User: The target is a 4-methyl-5(B-hydroxyethyl)-thiazole monophosphate biosynthesis protein from Mycoplasmatota, or possibly one domain of it, and the binder is a nanobody.

Target sequence: MKILVLVHNHFNDIELGTTLAILSKWPSISKITIYNPDSTIKQVVGQCNVLKLDVEHTFNFDEYDAIFIPGGKGAQTLRKDTKSIEIIKKFRANKQKYIFAICDAPNVLYENKIIDDNISYSSYPIDTPFLFGAKRTEALATVDGNIVTGRSPYATFEFAFKILETLFKNNLEEVAKYKKALKGE

Starting nanobody: QVQLVESGGGLVQAGGSLRLSCAVSGRTSSILLMGWFRQAPGKEREFVATILWKAGNTLYADSVKGRFTISRDTAKNMVFLQMNSLKIEDTALYYCAVITLVPYSVSEILRGVDYWGQGTQVTVSS

Backbone model:
Amino acid sequence: MKILVLVHNHFNDIELGTTLAILSKWPSISKITIYNPDSTIKQVVGQCNVLKLDVEHTFNFDEYDAIFIPGGKGAQTLRKDTKSIEIIKKFRANKQKYIFAICDAPNVLYENKIIDDNISYSSYPIDTPFLFGAKRTEALATVDGNIVTGRSPYATFEFAFKILETLFKNNLEEVAKYKKALKGE
Amino acid sequence: QVQLVESGGGLVQAGGSLRLSCAVSGRTSSILLMGWFRQAPGKEREFVATILWKAGNTLYADSVKGRFTISRDTAKNMVFLQMNSLKIEDTALYYCAVITLVPYSVSEILRGVDYWGQGTQVTVSS
């Protein structure tokens, strides 16, 4: 399982860092690539100015099974980044590939009709609710087929485990054991 | 960049109707919201209506709700404002506007406008 992380400056540090830490420990996740299409950007920095990540600028689309998009203030940059939007649309058009998005990123997906009014999703409750899709939920995380979405930075643990459960349906007992271990149980 | 050209303004009797049009050109792929704003003489520019460009969700100012309808044709890059039951208070210069970033509240929509048209005059007579 290989995951592309599409990220912009001012991403939410909790969402990105926690999700990657949880996913990277899973044995069947063999590659995680931190990506931004702008070749002039060498590093991305989280909105708290704590987490800093080097980015790659090219990838082979057929190599990756999933795309992950964190939220934060970086979602405003994502809204203007037509190259990134077209990449996400390409993943969406392939029914064998997964989309994971959290916080304000699912709002961007709805605004661009990558998520439409037939898809249930979680997203950050921005104070302009007229922008929300018809099947937006208040849940911490929502699974709809190959699309997994999370509501907020606080929802990151639930979101990450919904990703693992969706990707590894034949290993749900092992996912549950891993979740208990993270809780200290 | 984005360019906006409004048309359809004019003089109309109270209770009448007008349809404003806005032709949109340039980098239209970055548009989040299209909107109509208006400015009466001696007053500040105020929000009238907005539409989520791709998804079609709409929002109206309370003063025009039920009388005005915003619509768009994304294939022709056009935005429209159908104005019915016009009142003297609707007399203003009407502006088409582009917003490329999400407003975090309705009151911020005006402050978030990236591009303005030159405006089209609507005058409602008694």
């Amino acid at each position: 399982m290989k995951i592309l992380v599409l990220v912009h400056n001012h991403f939410n540090d909790i969402e990105l860092g926690t999700t990657l830490a949880i996913l990277s420990k899973w044995p069947s996740i063999s590659k995680i690539t931190i990506y931004n299409p702008d070749s002039t950007i060498k590093q991305v920095v989280g909105q708290c100015n704590v987490l800093k990540l080097d980015v790659e600028h090219t990838f082979n689309f057929d190599e990756y099974d999933a795309i992950f998009i964190p939220g934060g203030k970086g979602a405003q940059t994502l809204r203007k980044d037509t190259k990134s939007i077209e990449i996400i649309k390409k993943f969406r058009a392939n029914k064998q590939k997964y989309i994971f998005a959290i916080c304000d990123a699912p709002n961007v997906l709805y605004e661009n009709k990558i998520i439409d009014d037939n898809i249930s999703y979680s997203s950050y409750p921005i104070d302009t609710p007229f922008l929300f899709g018809a099947k937006r939920t208040e849940a911490l995380a929502t699974v709809d087929g190959n699309i997994v979405t999370g509501r907020s930075p606080y929802a990151t643990f639930e979101f990450a485990f919904k990703i693992l459960e969706t990707l590894f349906k034949n290993n749900l007992e092992e996912v549950a054991k891993y979740k208990k271990a993270l809780k200290g149980e | 960049q984005v360019q906006l050209v409004e048309s359809g303004g004019g003089l109309v009797q109270a209770g009448g109707s007008l349809r404003l049009s806005c032709a949109v050109s340039g980098r239209t792929s970055s548009i989040l919201l299209m909107g109509w704003f208006r400015q009466a003489p001696g007053k500040e520019r105020e929000f009238v209506a907005t539409i989520l460009w791709k998804a079609g969700n709409t929002l109206y100012a309370d003063s025009v709700k039920g009388r005005f309808t915003i619509s768009r044709d994304t294939a022709k890059n056009m935005v429209f404002l159908q104005m019915n039951s016009l009142k003297i208070e609707d007399t203003a210069l009407y502006y088409c506007a582009v917003i490329t970033l999400v407003p975090y509240s309705v009151s911020e929509i005006l402050r978030g406008v990236d591009y303005w048209g030159q405006g089209t005059q609507v005058t409602v007579s008694s």

Where is the site?

Reply: It spans helical target residues, including Gln76, Lys80, Tyr110, Glu111, Asn112, Phe130 and Leu131, and neighboring loop residues such as Thr128 and Phe132. Numbering runs sequentially along each chain, without an antibody scheme. Every structure and outcome here is computed, and none is measured.

User: Binder Lys54, in CDR2, packs and hydrogen-bonds with target Asn112. True or false: Lys54 to Arg is predicted to cost some binding.

Reply: False; predicted binding is about the same. Arginine keeps both interactions with Asn112, so either long, polar side chain seems to serve. The starting design remains the running best.

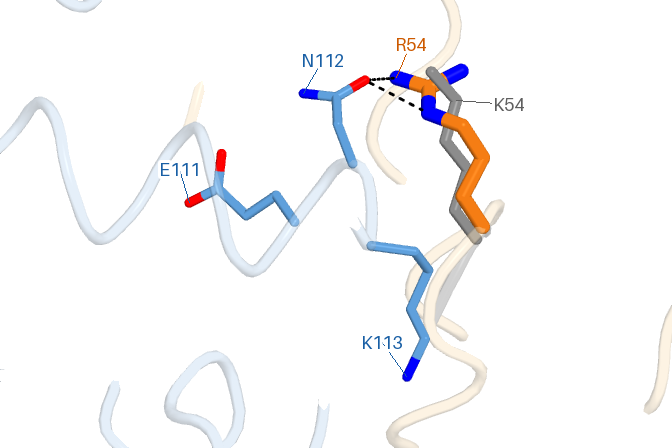
Binder Lys54 to Arg beside target Glu111, Asn112 and Lys113, with the old side chain gray, the new one orange and target residues blue. The close-ups each come from a single predicted structure, whose polar contacts are dashed; only those that persist from model to model count as bonds in the text.

User: Binder Tyr104, in CDR3, rests against target Gln76. Is Tyr104 to His expected to enhance or reduce affinity?

Reply: It is expected to enhance it, and this becomes the running best. Histidine only brushes target Asp127. Binder Val106 and Ile109 now reach target Phe130, while CDR3 loses backbone hydrogen bonds to target Gln76 and Thr128. The gain may come from the loop resettling.

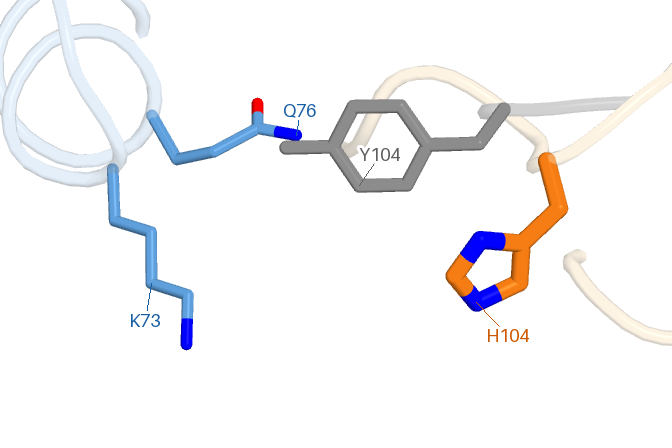
Binder Tyr104 to His, with target Lys73 and Gln76.

User: In CDR1, binder Ser29 grazes target Thr82, and binder Leu33 packs against target Phe130. Would you expect Ser29 to Arg with Leu33 to Val to loosen the hold?

Reply: Yes, the predicted hold loosens greatly, with no reliable placement of the nanobody. Valine may be too short to reach Phe130, but the two mutations cannot be separated. Neither is kept.

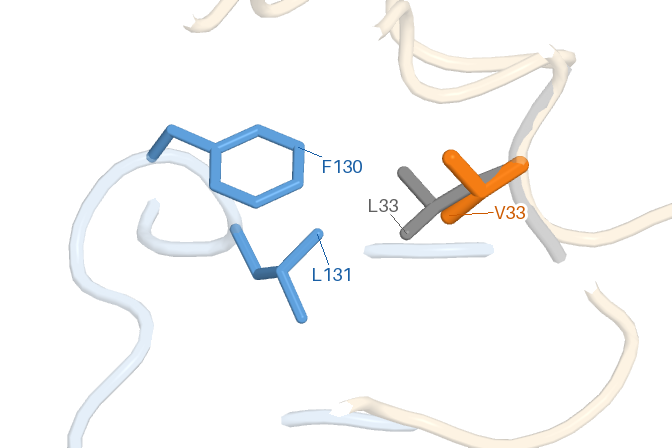
Binder Leu33 to Val, with target Phe130 and Leu131.

User: Binder His104 only brushes target Asp127. True or false: His104 to Thr would cost some predicted binding.

Reply: False; binding is predicted to be retained. Threonine touches Asp127 just as lightly, suggesting that the histidine ring contributes little directly. His104 stays.

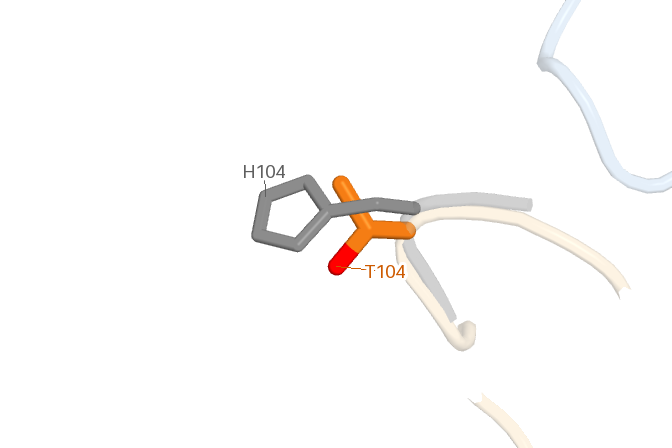
Binder His104 to Thr, with no target residue near enough to draw.

User: Binder Ala55, in CDR2, sits against target Tyr110. Is Ala55 to Val expected to raise or lower affinity?

Reply: It is expected to raise it, giving a new running best. Valine contacts both Tyr110 and target Glu111, its extra carbons probably filling spare room. CDR3 also gains hydrogen bonds, including one between the backbones of binder Val106 and target Asp127.

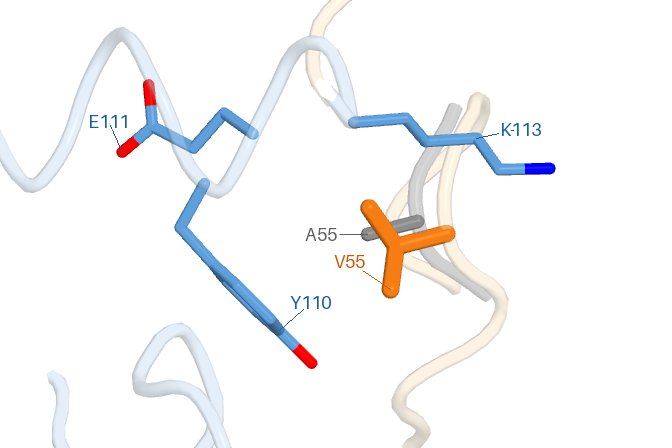
Binder Ala55 to Val, with target Tyr110, Glu111 and Lys113.

User: In CDR3, binder Leu101 packs against target Gln76 and Lys80. Binder Val102 contacts target Arg79 and Leu131, and its backbone hydrogen-bonds to Gln76. Would Leu101 to Gly with Val102 to Leu loosen the modelled hold?

Reply: No, the modelled hold tightens, and both are carried forward. Gly101 hardly meets Lys80, while Leu102 lies against Arg79 and target Ile126. Binder Pro103 and His104 gain backbone hydrogen bonds to target Thr128 and Asp127, respectively. Glycine's flexibility may help the longer leucine settle, though neither mutation can be credited alone.

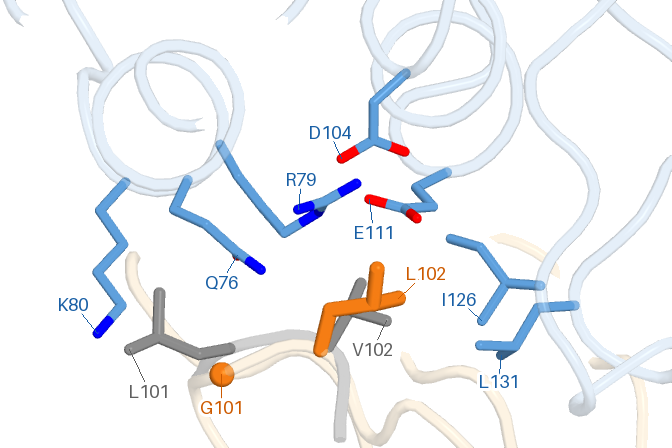
Binder Leu101 to Gly and Val102 to Leu, with target Gln76, Arg79, Lys80, Ile126 and Leu131 among those drawn.

User: Binder His104 now pairs its backbone with that of target Asp127. True or false: His104 to Tyr is predicted to cost binding.

Reply: False; predicted binding holds about level, so His104 stays. Tyrosine keeps the backbone bond, hydrogen-bonds to target Gln76 and contacts target Ile126, while binder Pro103 loses its packing against target Thr128. Histidine's earlier advantage apparently depends on the surrounding residues.

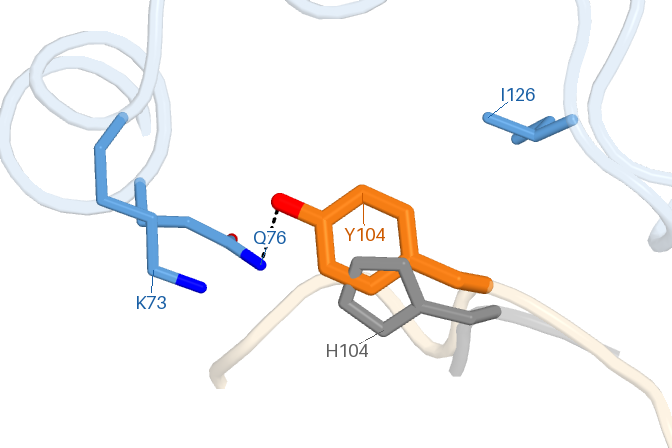
Binder His104 to Tyr, with target Lys73, Gln76 and Ile126.

User: Binder Val106, in CDR3, also shares a backbone hydrogen bond with target Asp127. Is Val106 to Arg expected to be affinity-enhancing or affinity-reducing?

Reply: It is expected to be reducing, and is dropped. Arginine forms no salt bridge with Asp127, loses the backbone bond and only skims target Thr128. Binder Ile109 also leaves target Phe130. A long, charged side chain probably unsettles this stretch of loop.

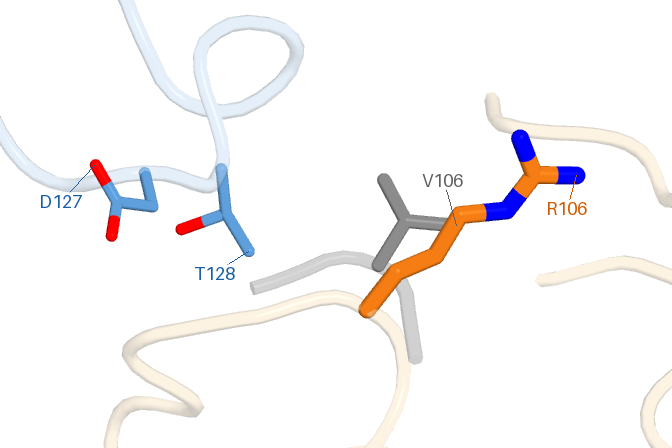
Binder Val106 to Arg, with target Asp127 and Thr128.

User: Binder Ser29 grazes target Thr82. In CDR3, binder Thr100 grazes target Lys80, and binder Gly112 makes no lasting contact. Would you expect Ser29 to Val, Thr100 to Ile and Gly112 to Ala together to loosen the hold?

Reply: No, it is predicted to tighten, and all three enter the running best. Ile100 packs against Lys80, plausibly along its hydrocarbon stem, while Val29 and Ala112 have no consistent target contact. Binder Leu52, Leu102 and Val106 gain packing against target Glu111, Gln76 and Phe130, respectively, as binder Pro103 loses contacts. No single mutation can claim the gain.

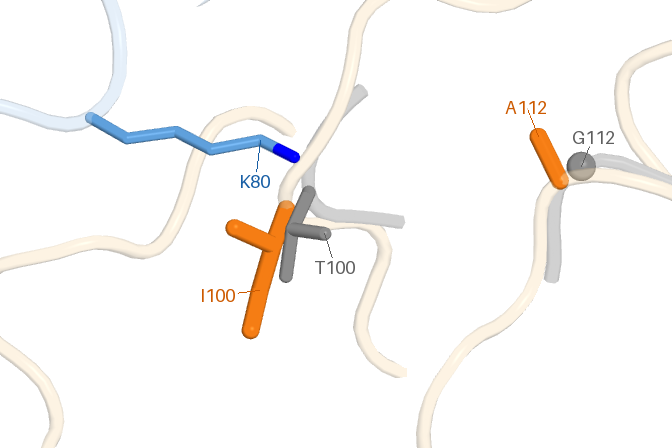
Binder Thr100 to Ile and Gly112 to Ala, with target Lys80.

User: Binder Leu59, in CDR2, lies against target Phe130. True or false: Leu59 to Ile would cost some predicted binding.

Reply: True, binding is predicted to fall, so Leu59 stays. Isoleucine still touches Phe130, but binder Thr50 no longer does. Branching closer to the backbone may spoil the fit around the ring, even with the same size and hydrophobicity.

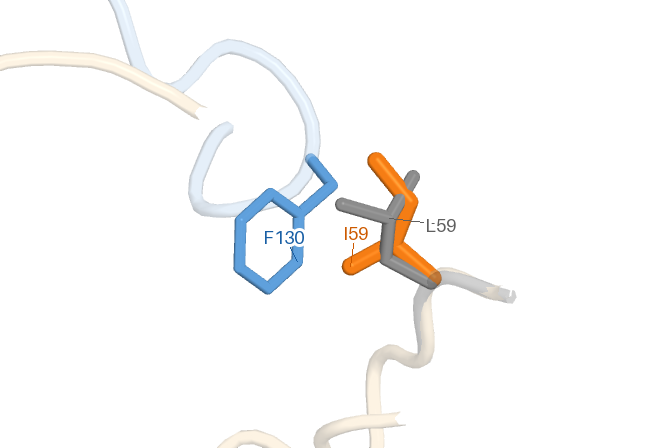
Binder Leu59 to Ile, with target Phe130.

User: Binder Leu52, in CDR2, packs against target Glu111 and Leu131, and binder Gly101 hardly meets target Lys80. Is Leu52 to Tyr with Gly101 to Asp expected to enhance or reduce affinity?

Reply: It is expected to reduce it sharply, and no dependable binding position emerges. Tyrosine may overfill leucine's space, or aspartate may restrict the loop; either or both could be responsible. Both are dropped.

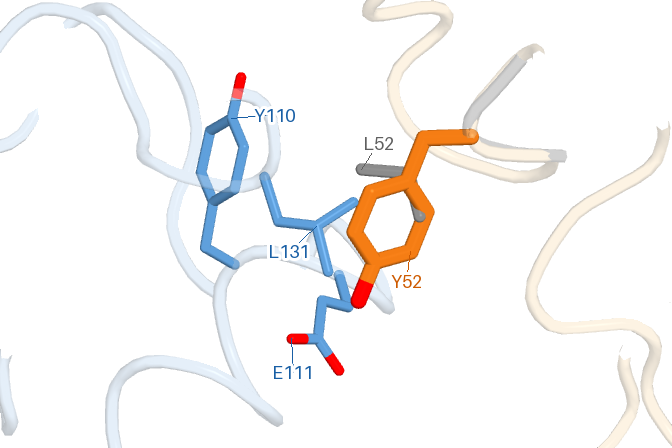
Binder Leu52 to Tyr, with the variant laid onto the earlier design's pose, beside target Tyr110, Glu111 and Leu131.

User: Binder Lys54 still packs and hydrogen-bonds with target Asn112. Would Lys54 to Tyr loosen the modelled hold?

Reply: Yes, the modelled hold loosens, so Lys54 stays. Tyrosine loses the hydrogen bond and merely skims target Glu111, Asn112 and Lys113. Lysine and arginine both make that bond, suggesting a need for a flexible donor.

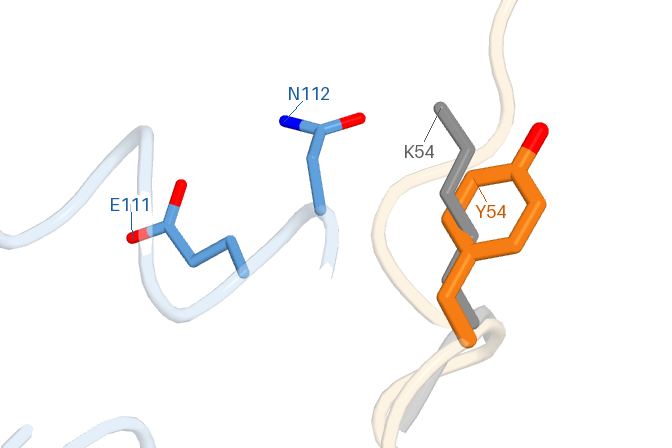
Binder Lys54 to Tyr, with target Glu111 and Asn112.

User: Binder Pro103 now touches target Thr128 only lightly. True or false: Pro103 to Ile is predicted to cost binding.

Reply: True, the predicted loss is large, and proline stays. Isoleucine packs against Thr128, but binder Leu52 loses target Glu111 and binder Ile109 loses target Phe130. Proline's constrained backbone probably shapes CDR3, a role that extra contact cannot replace.

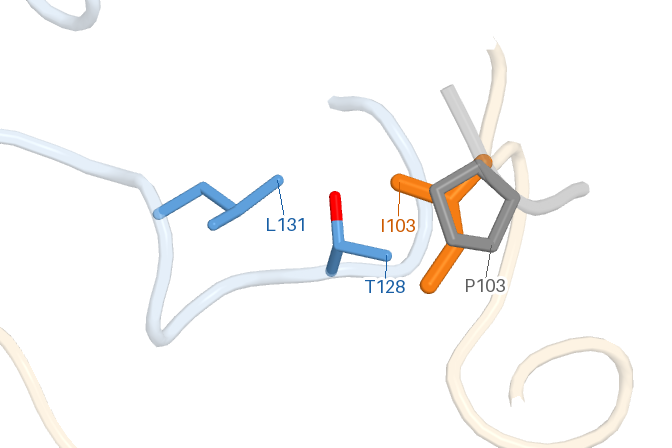
Binder Pro103 to Ile, with target Thr128 and Leu131.

User: Binder Leu102 packs against target Gln76, Arg79 and Ile126, while binder His104 brushes target Asp127. Is Leu102 to Phe with His104 to Tyr expected to raise or lower affinity?

Reply: It is expected to lower it greatly, so neither is kept. Phe102 keeps leucine's partners and adds target Leu131, while Tyr104 hydrogen-bonds to Gln76 and the Asp127 backbone. These contacts do not explain the loss. Tyr104 alone is neutral in an earlier design, so crowding by phenylalanine, or by both rings together, is a possibility.

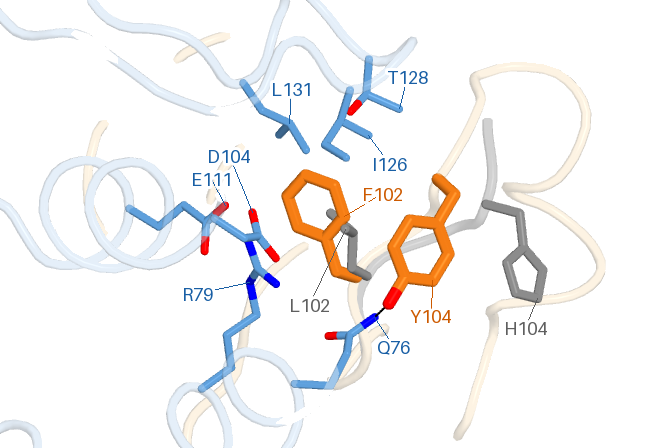
Binder Leu102 to Phe and His104 to Tyr, with target Gln76, Arg79, Ile126 and Leu131 among those drawn.

User: Binder Val55 contacts target Tyr110 and Glu111, and binder Leu59 contacts target Phe130. Would you expect Val55 to Arg with Leu59 to Asn to loosen the hold?

Reply: Yes, it is predicted to loosen greatly, and both are dropped. Arg55 gains hydrogen bonds to target Tyr110 and Ile115, plus a salt bridge to target Asp117. Asn59 still meets Phe130, but binder Thr50 loses it, as with Ile59. Poorer packing around that ring may outweigh arginine's bonds, though this variant cannot apportion the loss.

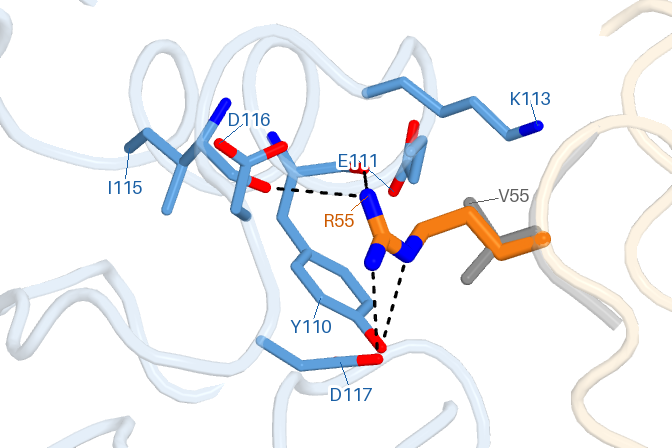
Binder Val55 to Arg, with target Tyr110, Glu111, Lys113, Ile115, Asp116 and Asp117.

User: Binder Asn57, in CDR2, hydrogen-bonds to target Tyr110 and the backbone of target Phe130 and Phe132. True or false: Asn57 to Tyr would cost some predicted binding.

Reply: True, predicted binding drops steeply, leaving no trustworthy docked arrangement. Asparagine's compact amide both donates and accepts hydrogen bonds, and a bulky ring probably cannot reproduce that geometry. Asn57 stays.

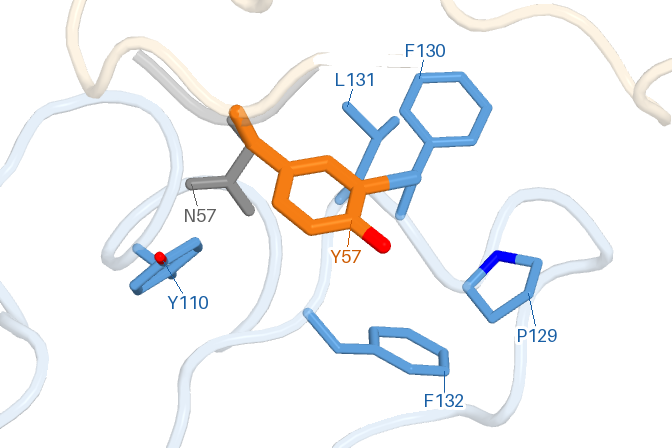
Binder Asn57 to Tyr, with target Tyr110, Pro129, Phe130, Leu131 and Phe132.

User: With binder Asn57 making those same bonds, is Asn57 to Leu expected to enhance or reduce affinity?

Reply: It is expected to reduce it severely, again without a reliable placement, so Asn57 stays. Leucine is similar in shape but its side chain cannot hydrogen-bond, which suggests that the amide's chemistry matters as well as its size.

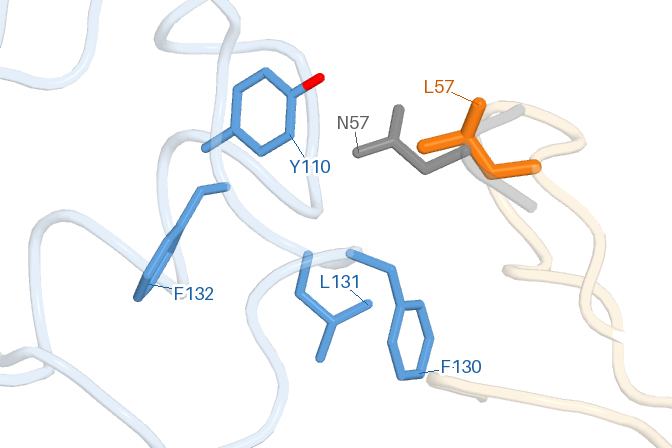
Binder Asn57 to Leu, with target Tyr110, Phe130, Leu131 and Phe132.

User: Which design is best overall?

Reply: It carries Ser29 to Val, Ala55 to Val, Thr100 to Ile, Leu101 to Gly, Val102 to Leu, Tyr104 to His and Gly112 to Ala. It is predicted to bind far better than the start, with a confidently modelled interface.

Final sequence: QVQLVESGGGLVQAGGSLRLSCAVSGRTVSILLMGWFRQAPGKEREFVATILWKVGNTLYADSVKGRFTISRDTAKNMVFLQMNSLKIEDTALYYCAVIIGLPHSVSEILRAVDYWGQGTQVTVSS

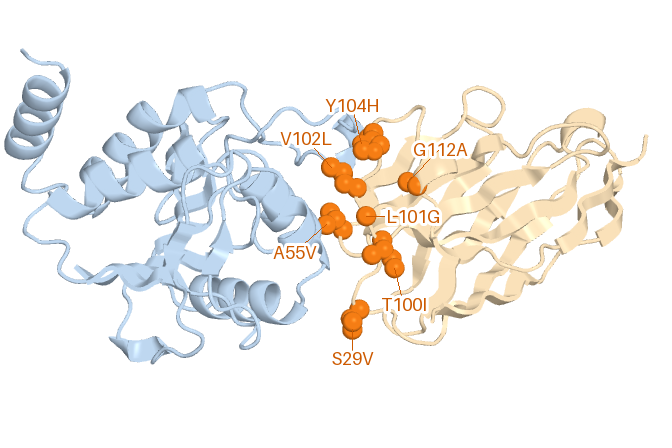
The whole final complex, with the target pale blue, the binder pale orange and side chains that differ from the start as orange spheres.

User: What does this target want from a binder?

Reply: The predictions favor close, mostly aliphatic packing around target Phe130, supplied by binder Leu33, Thr50, Leu59, Val106 and Ile109. They favor an amide at binder position 57 for target Tyr110 and the nearby backbone, and a long, flexible donor at 54 for target Asn112. Binder Leu32, Leu52 and Val55 cover target Glu111 with modest hydrophobic side chains.

In CDR3, they favor Ile100 against target Lys80, Gly101 paired with Leu102 near target Gln76, Arg79 and Ile126, and proline at 103. Binder Val106 keeps a backbone bond to target Asp127, while position 104 is more tolerant.

They disfavor tyrosine or leucine at binder position 57, tyrosine at 54, isoleucine at 59 or 103, and arginine at 106. Aromatics at 52 and 102 are suspect, though seen only alongside other mutations. Added contacts alone do not ensure better predicted binding.